Q: What is the target?

A: A sequence from the transcriptional corepressor LEUNIG-like isoform X1 of the tea plant, Camellia sinensis. The binder is a nanobody.

Q: Here is the target: MNYFRCFLVTFSMFNCFYFKQSNGHTKPIHAVCWDPSGEYLASVSEDSVRVWTLGTGSEGDCVHELSCNGHKFHSCVFHPTYSSLLVIGCYQSLELWNMSENKTMTLQAHDGLIASLAVSTVTGLVASASHDKIVKLWK

And the starting nanobody: QVQLQESGGGLVQPGGSLRLSCAASGSPVSEYIIGWYRQPPGKQREWVATITRSGRTVYADSVKGRFAISRDNAKNTVYLQMNDLKPEDTAVYYCNANRGKDNSWGQGTQVTVSS

Co-folded model of the target and the binder:
């Protein structure tokens, strides 16, 4: 009975599953984000962004990777409407990685570290928050 | 460092098959994430399929069930088997080898699907 299952939602419904990346990042991971479909997970270290497929197991395979070209990476979100576009927050810039074309573009966005990114699927907006004390909205 | 050469393109009728090859030299293909991309006439390049370093494969929705990517490490070559071809599969097909900053493209091979 579905009503009983909803009422009995407890700590046992929040479990740890291992996602092994033994050959992945060599530096601390700062951020992770899911694509809208839930099929891919992106992870960010200062030197690389890696995109993983979950496949059929607890171990992911890296299907895309982008190395730092001098703009250390800190944060990421998948764009809410362009499914192949990963928005990456850096020290003053956004790196826009179009994985479908395998191309990047750098956008000067803030006067400080872009510490956090958020998306609104309803409006199609991306928000960037920076140590410069500014929140910017992008569409 | 890695050099890529595509081959196997051509003219084929709808419903037909082709196998593309991406021959690599200079470095082992197994050290790279290898992808096939295509550029239809008048459109931007789009991702088709990827084979990971461990050999797992992923596909764009438009080709799932019809295309198969594979790798032969002994021949240092990656293949794209294309079955049940449709006119919308007409494009120049490129292979890409990605190992961080080492990101190489082949020159492409034309696939034309028409009656």

Where do they meet?

A: Mainly along the target strand from D61 to E65 and around target S100 to N102. Numbering is sequential along each chain, not an antibody scheme. All structures and outcomes here are computed predictions, not measurements.

Q: Up, down or flat: predicted binding after R56G in CDR2?

A: Up, so this becomes the current lead. Arginine forms a salt bridge with target D61, lies against T53 and hydrogen-bonds to the L54 backbone, whereas glycine only grazes D61. Those losses do not explain the gain; perhaps glycine eases the loop's conformation.

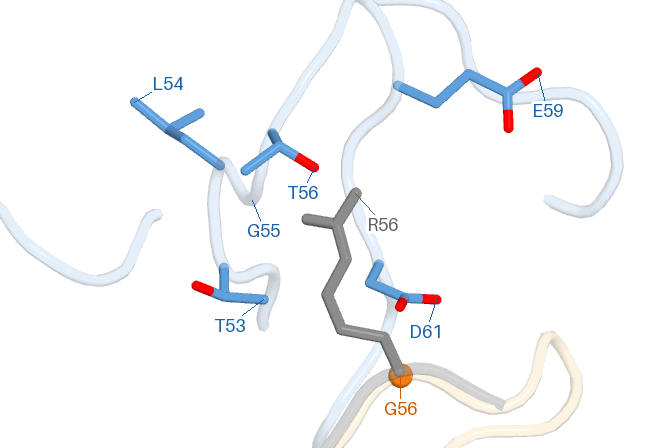
R56G near target T53, L54 and D61, with the old side chain gray, the new residue orange and the target blue. Each close-up shows one of several predicted models, with close polar atoms joined by dashes; the text counts only contacts that most of the models share.

Q: What verdict would you give I33L in CDR1?

A: Strongly unfavourable; predicted binding falls far below the current lead. Isoleucine rests against target C62, V63, H64 and E65, but with leucine the complex cannot be modelled reliably. Both are equally large and hydrophobic, so the branching of isoleucine probably matters.

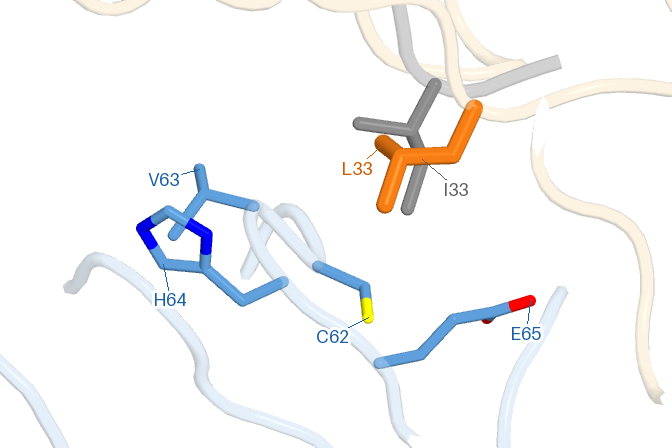
I33L beside target C62 through E65.

Q: Sort T52K in CDR2: stronger binder, weaker binder or no change?

A: A much weaker binder, by prediction. Threonine hydrogen-bonds to target D61 and nestles against D61 and V63. Lysine yields no dependable placement, probably because it is too long for this spot despite its complementary charge.

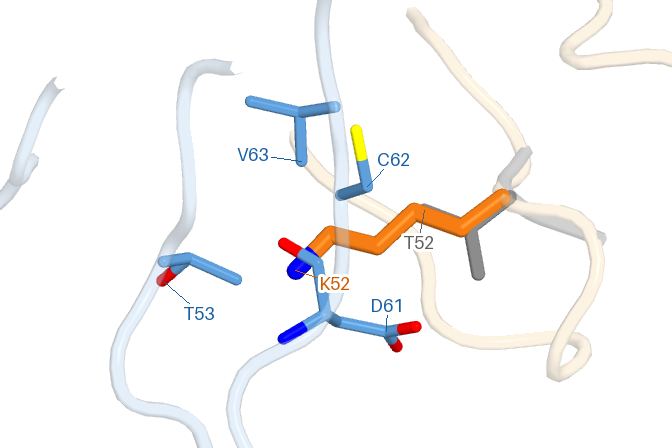
T52K laid onto the earlier design's pose, near target D61 and V63.

Q: Which direction does predicted binding move with N103K in CDR3?

A: It stays about level, so the mutation is not kept. Asparagine brushes target N102, and lysine brushes L66 instead. Binder T50 gains contact with target V63 while binder V58 loses T53. The position appears peripheral.

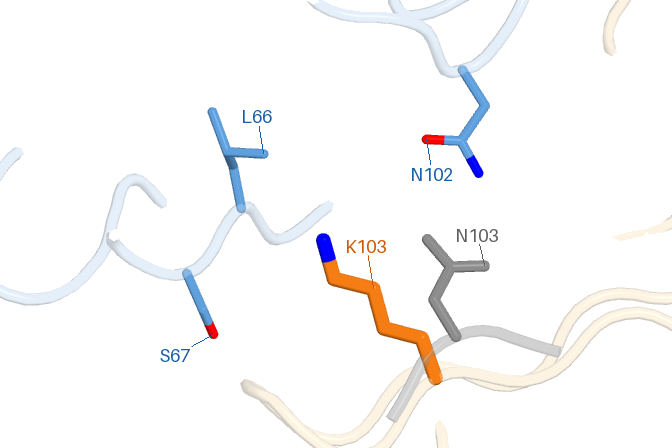
N103K near target L66, S67 and N102.

Q: Does N98D in CDR3 make a better binder?

A: No, a far worse one is predicted. Asparagine hydrogen-bonds to the backbone of target E65, while aspartate leaves the docking uncertain. It cannot donate that bond and puts negative charge near a glutamate, either of which could be responsible.

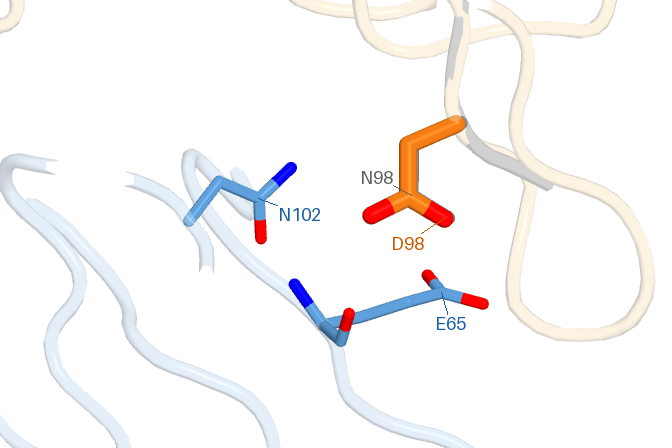
N98D near target E65 and N102.

Q: Can P28T in CDR1 be regarded as beneficial?

A: No, it is predicted to be inconsequential. Neither residue keeps a lasting contact with the target, and the current lead retains proline.

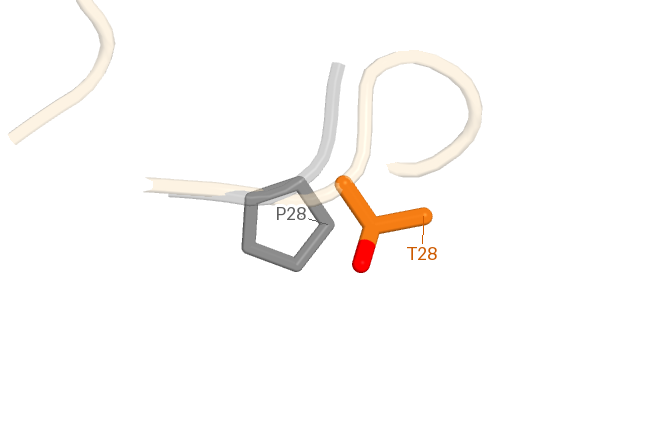
P28T, with no target residue close enough to draw.

Q: Is predicted binding up, down or flat after V58D in CDR2?

A: Essentially flat. Valine lies against target T53 and V63; aspartate instead touches and hydrogen-bonds to target Y40, while binder T50 picks up V63. The exchange seems to balance out, and valine stays.

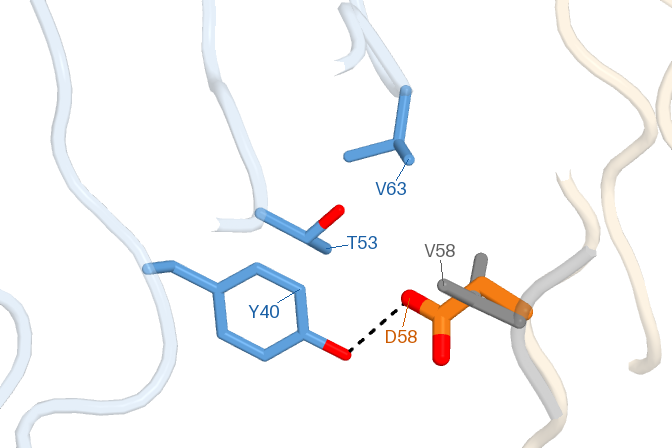
V58D among target Y40, T53 and V63.

Q: What is the verdict on G56K in CDR2?

A: Neutral; predicted binding hardly moves. Where glycine skims target D61, lysine leans on it and hydrogen-bonds to the E59 backbone. Binder T50 also meets target V63. Since lysine matches glycine, arginine's disadvantage is unlikely to be charge or length alone. Glycine is retained.

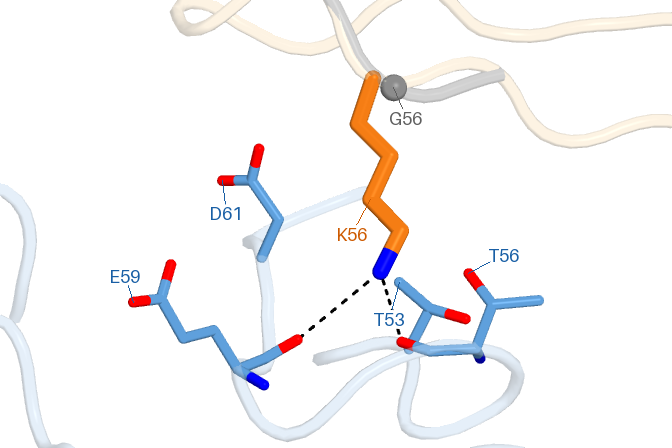
G56K near target E59 and D61.

Q: Which bin suits S54N in CDR2: stronger, weaker or no change?

A: No real change is predicted. Serine and asparagine both hydrogen-bond to target D61, so either small polar side chain seems adequate. The current lead keeps serine.

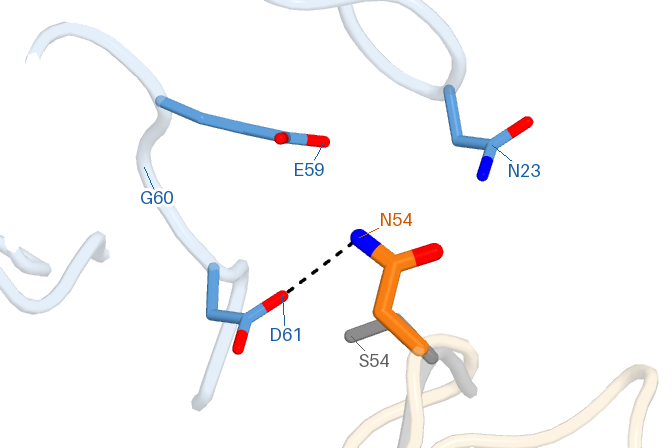
S54N near target E59, G60 and D61.

Q: Which way does predicted binding go with N96W in CDR3?

A: Sharply upward, and this design becomes the current lead. Asparagine's hydrogen bond to target N102 gives way to tryptophan resting against that residue, and the backbone of binder G100 gains a hydrogen bond to target S67. The broad ring plausibly fills space and settles CDR3 against the strand.

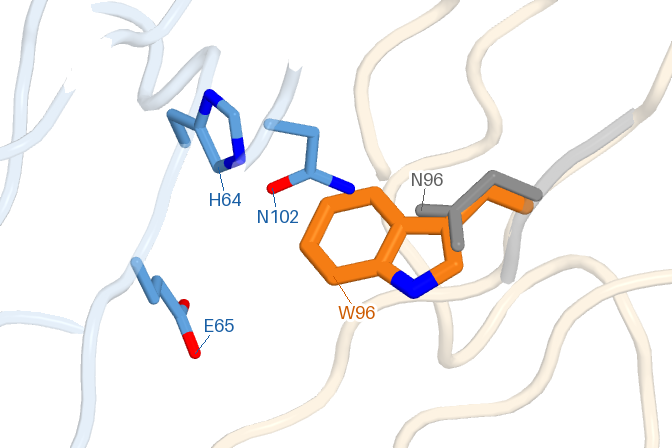
N96W beside target H64, E65 and N102.

Q: Does W96K, at the same position, improve the binder?

A: No, it is predicted to be far worse. Tryptophan covers target N102, but with lysine no trustworthy complex emerges. As asparagine is tolerated, losing the ring is unlikely to be the whole story; burying a charge may be costly here.

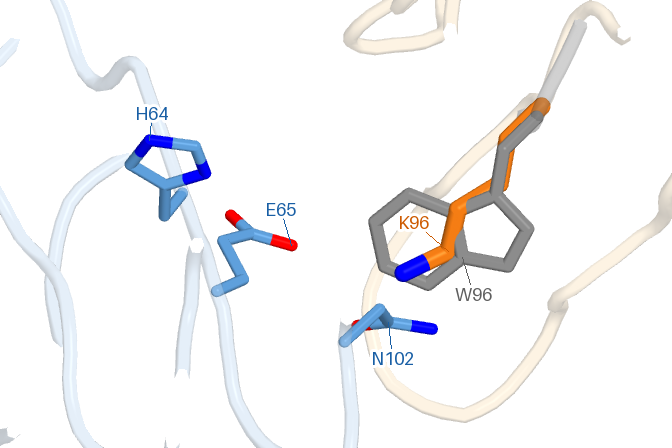
W96K beside target H64, E65 and N102.

Q: Is V58Y in CDR2, together with K101I in CDR3, beneficial?

A: No, the pair is predicted to be detrimental. Tyrosine keeps valine's contact with target V63, adds T53 and hydrogen-bonds to D61, and binder Y37 gains a bond to target H64. However, binder K101 lies against target S67 and bonds to it through the backbone, whereas isoleucine scarcely reaches it. That loss may outweigh the gains, but neither mutation is isolated. Both are dropped.

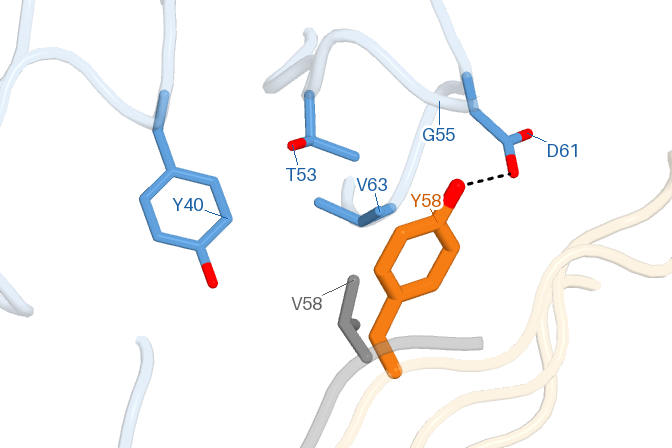
V58Y near target T53, D61 and V63.

Q: Up, down or flat for I33A in CDR1 with R53K in CDR2?

A: Far down in the prediction, with no reliable binding arrangement. Alanine removes most of the side chain that spans target C62 to E65. Lysine keeps arginine's charge but might not reproduce its salt bridge with target E65. Binder R53 also sits near the like-charged target R50. Either mutation could be to blame.

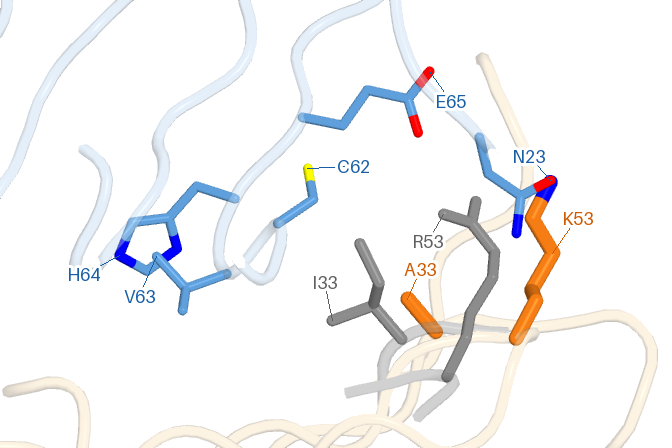
I33A and R53K near target C62 through E65.

Q: What verdict would you give Y32L in CDR1 with N98S in CDR3?

A: Favourable; predicted binding rises, and both enter the current lead. Neither residue at binder position 32 holds a steady target contact. Serine, like asparagine, sits against target E65, but its hydrogen bond is to the side chain rather than the backbone. Binder Y37 gains hydrogen bonds to target H64 and N102. A hydroxyl suits a carboxylate, though the credit cannot be divided between the mutations.

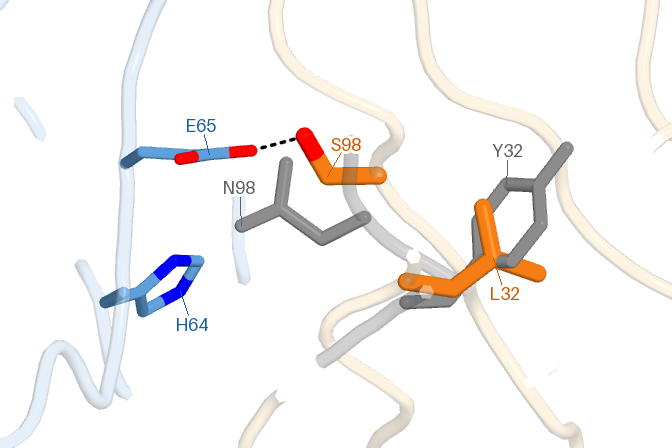
N98S and Y32L, with target H64 and E65.

Q: Sort S98G in CDR3: stronger, weaker or no change?

A: Much weaker, as modelled, so serine stays. Its hydrogen bond to target E65 disappears, and glycine makes only glancing contact. Binder Y37 loses its bond to target N102, and binder W96 loses touch with that residue too. New contacts from binder T50 to target V63 and binder K101 to target S67 do not compensate. Taken with asparagine and aspartate, this suggests a need for a neutral hydrogen-bond donor.

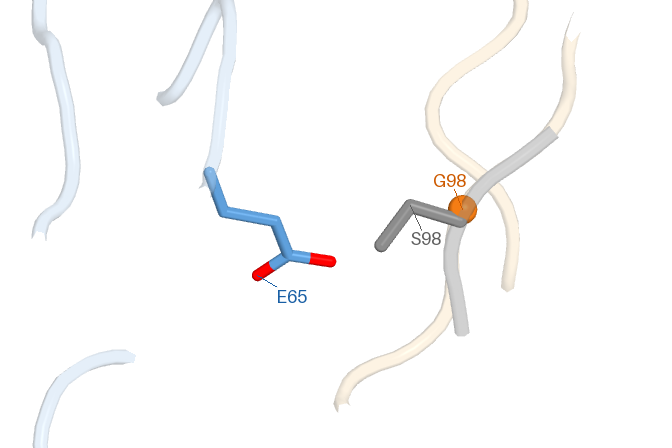
S98G beside target E65.

Q: Which design is best overall?

A: The one carrying Y32L, R56G, N96W and N98S. It has a confidently modelled interface and is predicted to bind far better than the starting nanobody.

Its sequence is: QVQLQESGGGLVQPGGSLRLSCAASGSPVSELIIGWYRQPPGKQREWVATITRSGGTVYADSVKGRFAISRDNAKNTVYLQMNDLKPEDTAVYYCWASRGKDNSWGQGTQVTVSS

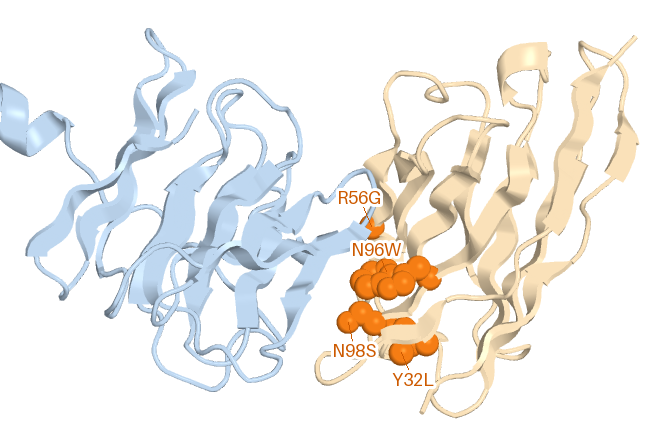
The final complex, with the target pale blue, the binder pale orange and side chains that differ from the start as orange spheres.

Q: What does this target want from a binder?

A: The predictions favour a close fit along its exposed strand: isoleucine at binder position 33 across target C62 to E65, a compact threonine at 52 against D61 and V63, and a small polar residue at 54 bonding to D61. Target E65 is well served by binder R53 and a neutral donor such as serine at 98.

They also favour tryptophan at binder position 96 against target H64 and N102, with the backbone of binder G100 and K101 bonding to target S67. Binder framework residues Y37, Q44, R45, W47 and W105 hold target S100 to N102. Binder positions 28 and 103 appear more forgiving, 58 accepts valine or aspartate, and 56 does better with glycine or lysine than arginine.

The predictions argue against leucine at binder position 33, lysine at 52 or 96, aspartate or glycine at 98, and the pairs I33A with R53K and V58Y with K101I.